# A nanobody against 6-carboxy-5,6,7,8-tetrahydropterin synthase

The nanobody covers a surface of loops and short helical stretches on 6-carboxy-5,6,7,8-tetrahydropterin synthase from Bacillota. All structures and outcomes here are computed predictions without experimental confirmation.

Target sequence: MVALTYIFTFEAAHCLEGYAGDCAHLHGHSYRLEVTVKGPVQADGMVIDFAVLKTLVEESIINRVDHQYLNEVVSFVPTCENLLLWFWKELGAALKPYPHLVLERLVLWETSNARAEITREMESR

Starting nanobody: QVQLQESGGGLVQAGGSLRLSCAASGGTSSIRVMGWFRQAPGKEREFVAASGIILGETYYADSVRGRFTISRDNAKNTVYLEMNSLKPEDTAVYYCAAAKRASPYYYRPEAYDFWGQGTQVTVSS

The two are predicted to dock like this:
């Protein structure tokens, strides 16, 4: 079993407070997402091609959130924690065609000093 | 413009059950949250329940928690309110509401962009 990690960045804004319909404090962030998958090395010498993993994550989540106002993209309050829960669900579905792969870990950095993490062990509890 | 149509209101005995429906039409792809408010005569419109479209997240007023269930049929753009163990205090006009944005103030009418005409629910003792 070998774990692979690919790192993505995206720019997005959210509002976590204010009046209905109006944002009191719009916050923009340069998010960093680390996606870790795990699986056996296949006959071609790969767990998964990094280009395939990159495209899978871009199409399933990154392209939907990049340069977006997240409050108009999702239906939940777009905290770092809630984004990770949503990303976990979306990537789990996107990996269905690869039954040999396991989604092992996601780490989402909101700033250089603040991150949230979800692991397969945490989610299975 | 999004239009919301409530149905399912009526007269019911205390302890009984009733199911409200709210169908959304026009521009529905922008909807992120749908919910229910109610207004008794001489009182302000109060939050009952809401549901988010992305994760199926649900929210309830304390006065209805455990008795009312909100659910959603995304294919029909319809939200339902299953009301059980009804009390005379539940007598009100029930309004469907929809929002284009996620907000932490989902319990306030100001968070919602679209409103239905209302349906009367009367609970007799």
């Amino acid at each position: 079993m070998v774990a692979l990690t690919y790192i993505f960045t995206f720019e997005a804004a959210h509002c976590l407070e204010g009046y209905a319909g109006d944002c009191a404090h719009l916050h923009g962030h340069s998010y960093r997402l680390e996606v870790t998958v795990k699986g056996p090395v296949q006959a071609d010498g790969m767990v998964i091609d990094f280009a395939v993993l990159k495209t899978l994550v871009e199409e399933s989540i990154i392209n939907r959130v990049d340069h977006q106002y997240l409050n108009e993209v999702v239906s939940f309050v777009p905290t770092c924690e809630n984004l990770l829960l949503w990303f976990w669900k979306e990537l789990g579905a996107a990996l269905k065609p690869y039954p040999h792969l396991v989604l092992e870990r996601l780490v989402l950095w909101e700033t250089s000093n603040a991150r949230a993490e979800i692991t397969r062990e945490m989610e299975s509890r | 413009q999004v239009q919301l149509q409530e149905s399912g209101g009526g007269l019911v005995q205390a302890g009984g059950s009733l199911r409200l429906s709210c169908a959304a039409s026009g521009g529905t792809s922008s909807i992120r949250v749908m919910g229910w408010f109610r207004q008794a005569p001489g009182k302000e419109r109060e939050f009952v329940a809401a549901s988010g479209i992305i994760l199926g997240e649900t929210y309830y007023a304390d006065s209805v928690r455990g008795r009312f269930t909100i659910s959603r049929d995304n294919a029909k753009n319809t939200v339902y309110l299953e009301m059980n163990s009804l009390k005379p205090e539940d007598t009100a006009v029930y309004y469907c509401a929809a929002a284009k944005r996620a907000s932490p103030y989902y319990y306030r009418p100001e968070a919602y962009d679209f409103w239905g005409q209302g349906t009367q629910v009367t609970v007799s003792s």

Numbering is sequential along each chain. The binder's CDR1 and CDR2 loops meet the target around E72–F76 and W86, while CDR3 reaches from Y69–V77 to the E17–G21 loop. Each trial changes the binder and is compared with the parent sequence, the best design so far.

## P104K

Does P104K tend to improve or spoil predicted binding? It tends to spoil it. This CDR3 proline rests against target V77. The lysine variant cannot be placed reliably, so no new contacts explain the loss.

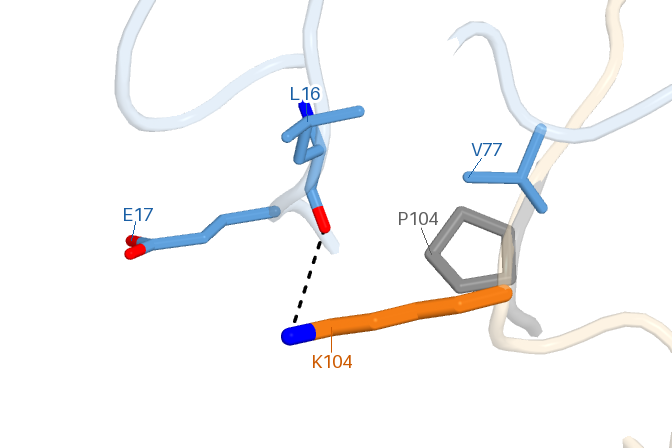
P104K near target L16, E17 and V77, with the old side chain gray, the new one orange and target residues blue. Dashes in these pictures mark polar contacts in a single prediction; the discussion ignores those that don't recur across predictions.

## L55V, Y105V and E110F

Are L55V, Y105V and E110F a help or a hindrance? A predicted hindrance. Binder L55 touches target F76 and W86, Y105 touches target E17 and G18, and E110 touches target A20. The shorter valines may reach less well, but the variant's position is uncertain and no single change can be blamed.

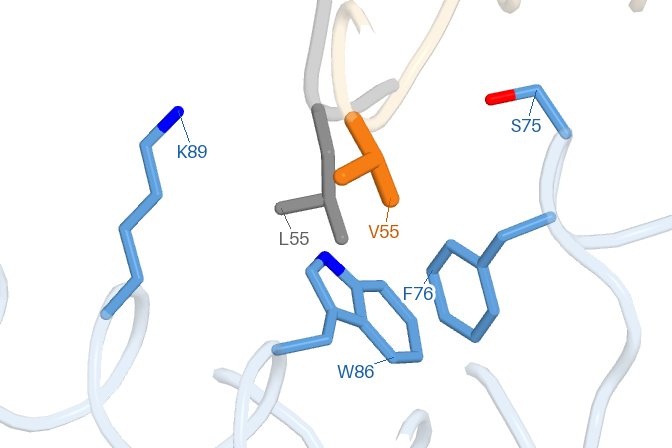
L55V overlaid on the parent's pose, near target F76 and W86.

## R32G, V33I and Y105E

Do R32G, V33I and Y105E make association less stable? No, predicted stability is about the same. Binder R32 hydrogen-bonds to the backbone of target E72 and V73, neighboring V33 grazes target S75, and Y105 meets the target loop. Glycine cannot replace arginine's bonds, so contacts do not explain the tie, and the variant's placement is doubtful. The parent sequence stays.

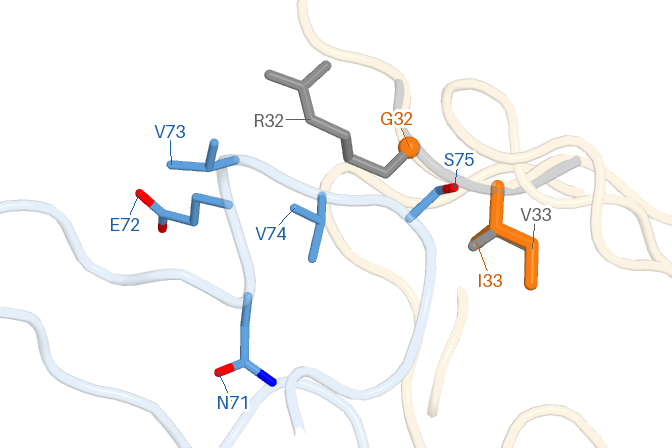
R32G and V33I superimposed on the parent's pose, beside target N71–S75.

## A102I

What does A102I do to the strength of the complex? It is predicted to weaken it. Binder A102 bonds through its backbone to target N71 and nestles against S75 and F76. No dependable pose emerges, but a branched side chain plausibly crowds this close approach.

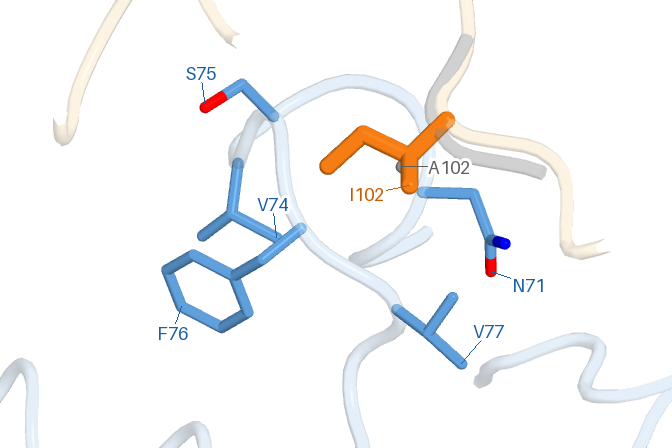
A102I laid onto the parent's pose, near target N71, S75 and F76.

## S103D and Y105F

Verdict on S103D with Y105F? Detrimental, by prediction. Binder S103 only brushes target V77, while Y105 lies against target E17 and G18. The pair adds negative charge near an acidic residue and removes a hydroxyl. Either could matter, and the variant's binding mode is unresolved.

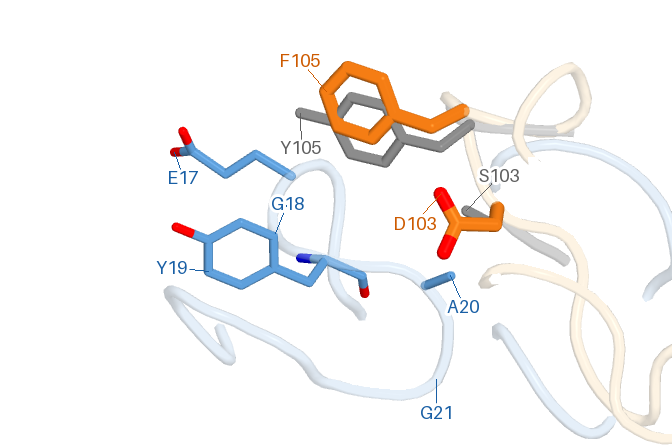
S103D and Y105F overlaid on the parent's pose, by target E17–G21.

## I54H and A111K

Would I54H with A111K outcompete the parent sequence? Yes, the prediction suggests so. Binder H54 keeps isoleucine's packing on target V74, S75, F76 and W86, and adds hydrogen bonds involving target S75 and K89. Binder A111 has no lasting contact, whereas K111 forms a salt bridge with target E17 and bonds to the G21 backbone.

Elsewhere, binder S103, P104 and Y105 gain contacts with the target loop, while E110 leaves target A20 and A102 loses a bond to target N71. Both changes plausibly contribute, and both are carried forward.

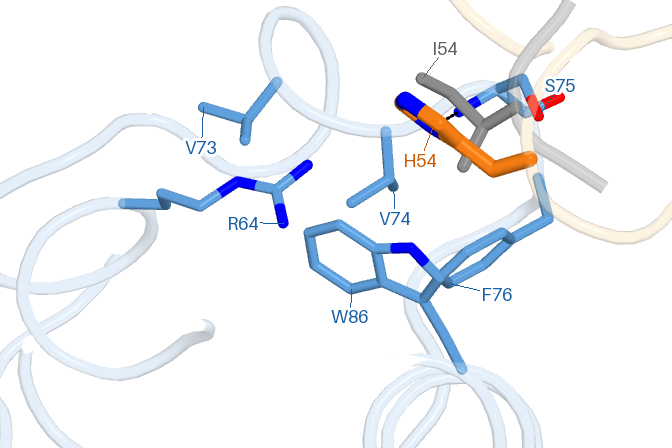
I54H among target V74, S75, F76 and W86.

## S103A

Does S103A improve or spoil predicted binding? It seems to do neither. Binder S103 hydrogen-bonds to target E17, while alanine touches target V77 and bonds through its backbone to N71. Nearby gains and losses may cancel out. Serine stays.

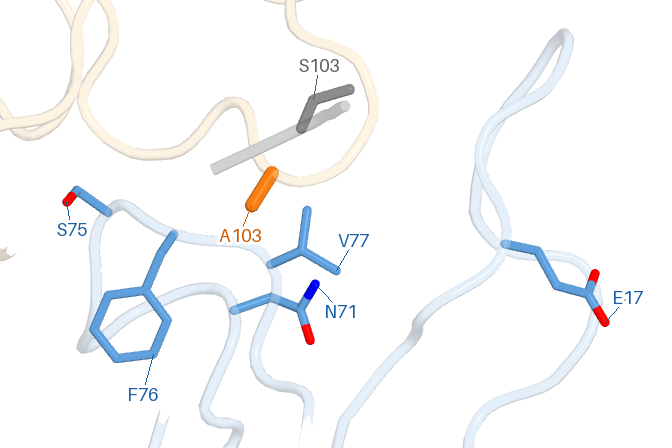
S103A near target E17, N71 and V77.

## R32K, L55Y and R108F

Do R32K, L55Y and R108F help or hinder? They are a large predicted hindrance. Binder R32 bonds to the backbone of target E72 and V73, and R108 to that of target Y19 and A20. Binder L55 sits against target F76, L85 and W86. Lost bonds or tyrosine's bulk could be responsible, but no trustworthy pose settles it.

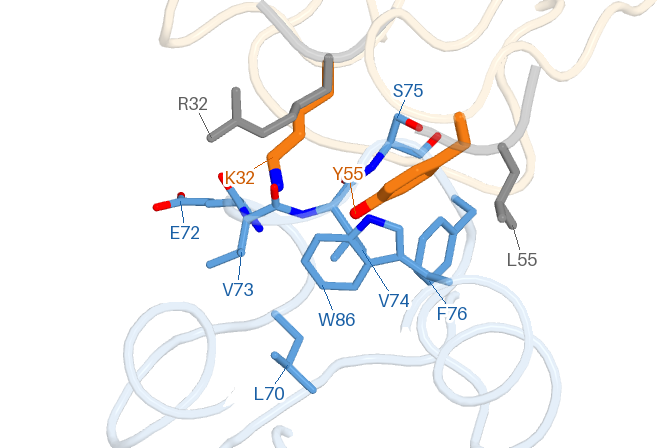
R32K and L55Y superimposed on the parent's pose, near target E72–F76 and W86.

## E57D, Y105M and R108Q

Do E57D, Y105M and R108Q destabilize the association? Yes, it is predicted to be far less stable. Binder E57 hydrogen-bonds to target S75, which the shorter aspartate may struggle to reach. Binder Y105 and R108 both bond to the target loop's backbone. The variant cannot be positioned with confidence, and the cause remains open.

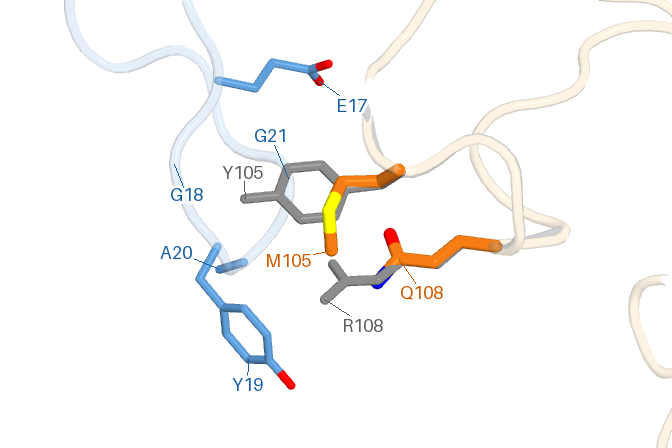
Y105M and R108Q laid onto the parent's pose, along target E17–G21.

## H54Y

How does H54Y affect the complex? It weakens it in the prediction. Tyrosine keeps the packing but trades histidine's bond to the target S75 backbone for one to V73. Binder E57 also loses its bond to target S75, suggesting that the larger ring disturbs this polar network.

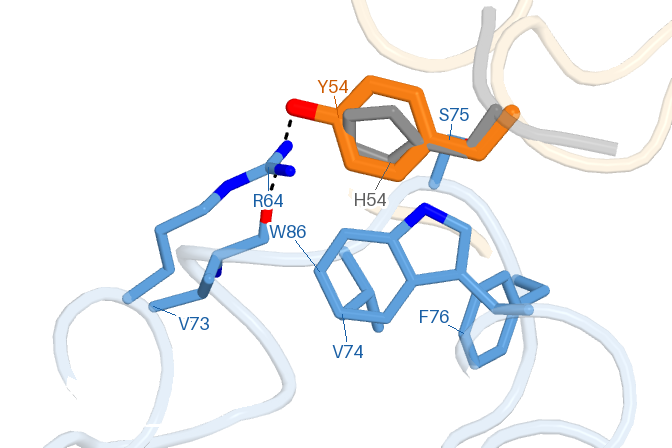
H54Y beside target V73–F76 and W86.

## P104K on the current parent sequence

Verdict on P104K now? Predicted to be beneficial. Proline packs against target E17 and V77, whereas lysine concentrates on E17 and adds hydrogen bonds involving the backbone, although binder Y105 loses its bond to target Y19.

The same change loses in the first trial, before I54H and A111K. Those changes bring this part of CDR3 into contact with target E17, perhaps giving lysine a partner. K104 is kept.

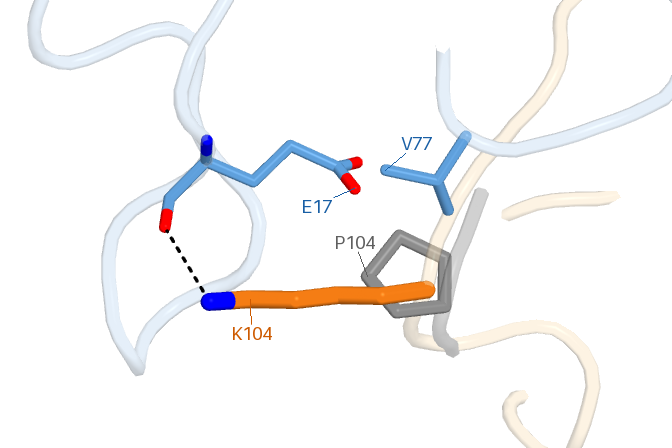
P104K next to target E17 and V77.

## L55R and Y105F

Would L55R with Y105F outcompete the parent sequence? No, it is expected to lose badly. Arginine brings charge to the hydrophobic patch of target F76, L85 and W86, close to target K89. Phenylalanine lacks the hydroxyl of binder Y105, a residue that bonds to the target G18 backbone. With no reliable pose, both explanations are tentative.

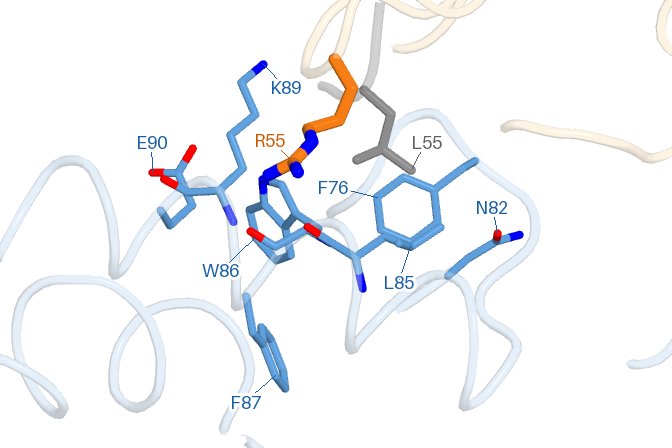
L55R overlaid on the parent's pose, near target F76, L85, W86 and K89.

## G52R, I53E and L55V

Do G52R, I53E and L55V improve or spoil predicted binding? They spoil it severely. Binder G52 skims target S75, I53 bonds to it through the backbone, and L55 covers the hydrophobic patch. Arginine may crowd CDR2 and valine may fall short, though the variant's placement is unclear.

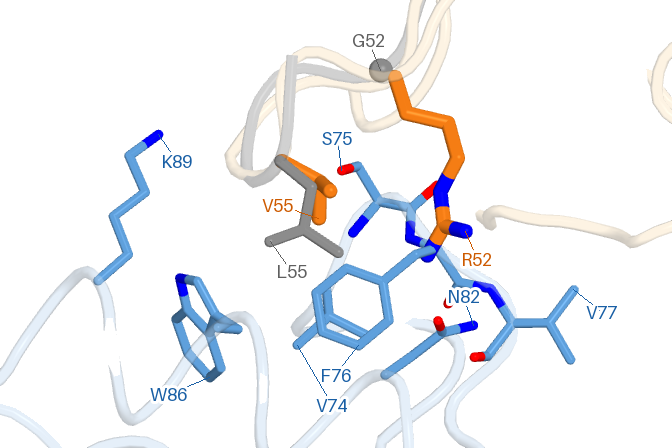
G52R and L55V superimposed on the parent's pose, near target S75, F76 and W86.

## I53R and E57S

Are I53R and E57S a help or a hindrance? A major predicted hindrance. Binder R53 preserves the backbone bond to target S75, but S57 loses glutamate's bonds to target S75 and F76. Binder H54 also gains a bond to target S75 and loses one to K89. The shortened residue 57 is the likelier cause, though it is not tested alone.

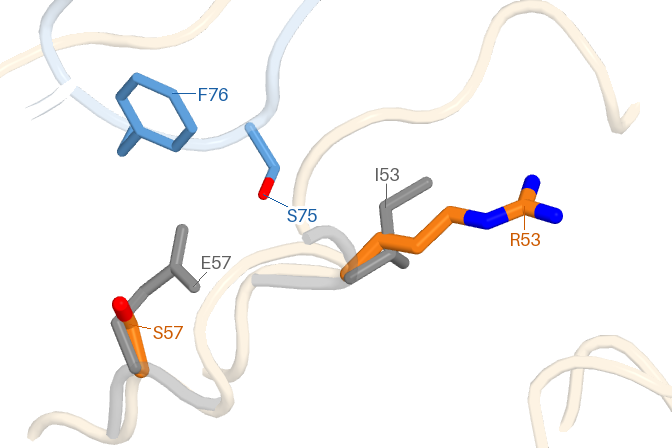
I53R and E57S beside target S75 and F76.

## I53H, Y105G and R108Y

Do I53H, Y105G and R108Y make association less stable? No, it is predicted to become more stable. Binder H53 retains the backbone bond to target S75. G105 gives up nearly all of tyrosine's contact with the target loop, and Y108 replaces arginine's bond to target Y19 with packing on Y19 and A20.

Binder R32, L55 and E57 gain packing, while S103 and K104 lose bonds to target E17. Glycine may let CDR3 resettle around the new ring, but credit cannot be divided. All three changes are kept.

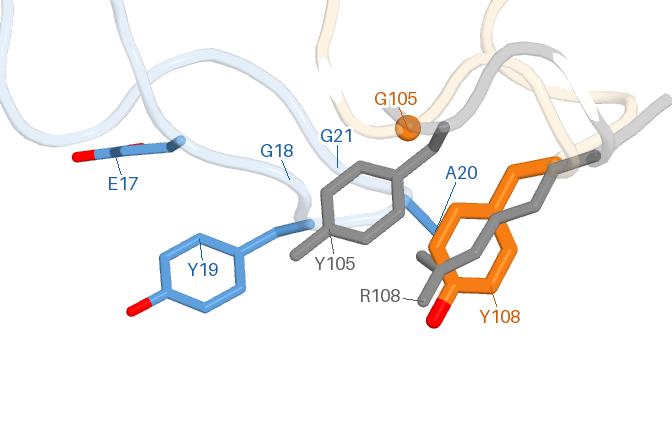
Y105G and R108Y along target E17–G21.

## The best design

The best design carries I53H, I54H, P104K, Y105G, R108Y and A111K. It has a confidently modelled interface and is predicted to bind far better than the start.

Final nanobody: QVQLQESGGGLVQAGGSLRLSCAASGGTSSIRVMGWFRQAPGKEREFVAASGHHLGETYYADSVRGRFTISRDNAKNTVYLEMNSLKPEDTAVYYCAAAKRASKGYYYPEKYDFWGQGTQVTVSS

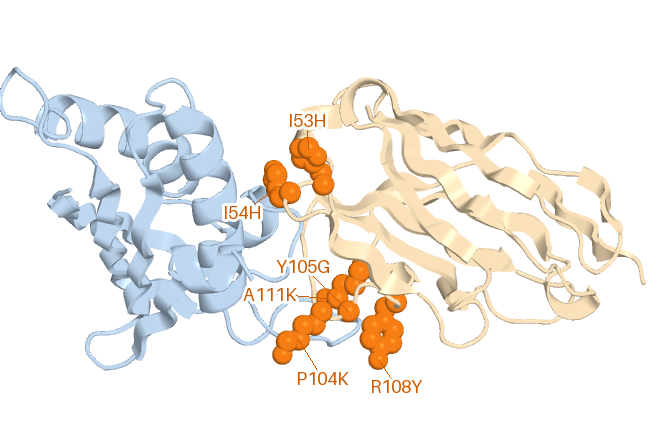
The final complex, with the target pale blue, the binder pale orange and changed side chains as orange spheres.

## What this target wants

Around target S75, F76 and W86, the predictions favor a CDR2 that combines packing with hydrogen bonds: histidine at 54, leucine at 55 and a long, polar glutamate at 57. Binder 53 works through its backbone. Beside this, binder R32 bonds to the backbone of target E72 and V73, R101 forms a salt bridge with target E72, and a small residue at 102 lies against target N71.

At the target's L16–G21 loop, the predictions favor lysines at binder 104 and 111 and tyrosine at 108 paired with glycine at 105. The lysines end up bonding to the target backbone, and K104 helps only once H54 and K111 are present.

The predictions argue against isoleucine at binder 102 and tyrosine at 54. Replacing L55 or shortening E57 also accompanies a predicted loss every time, though always alongside other changes.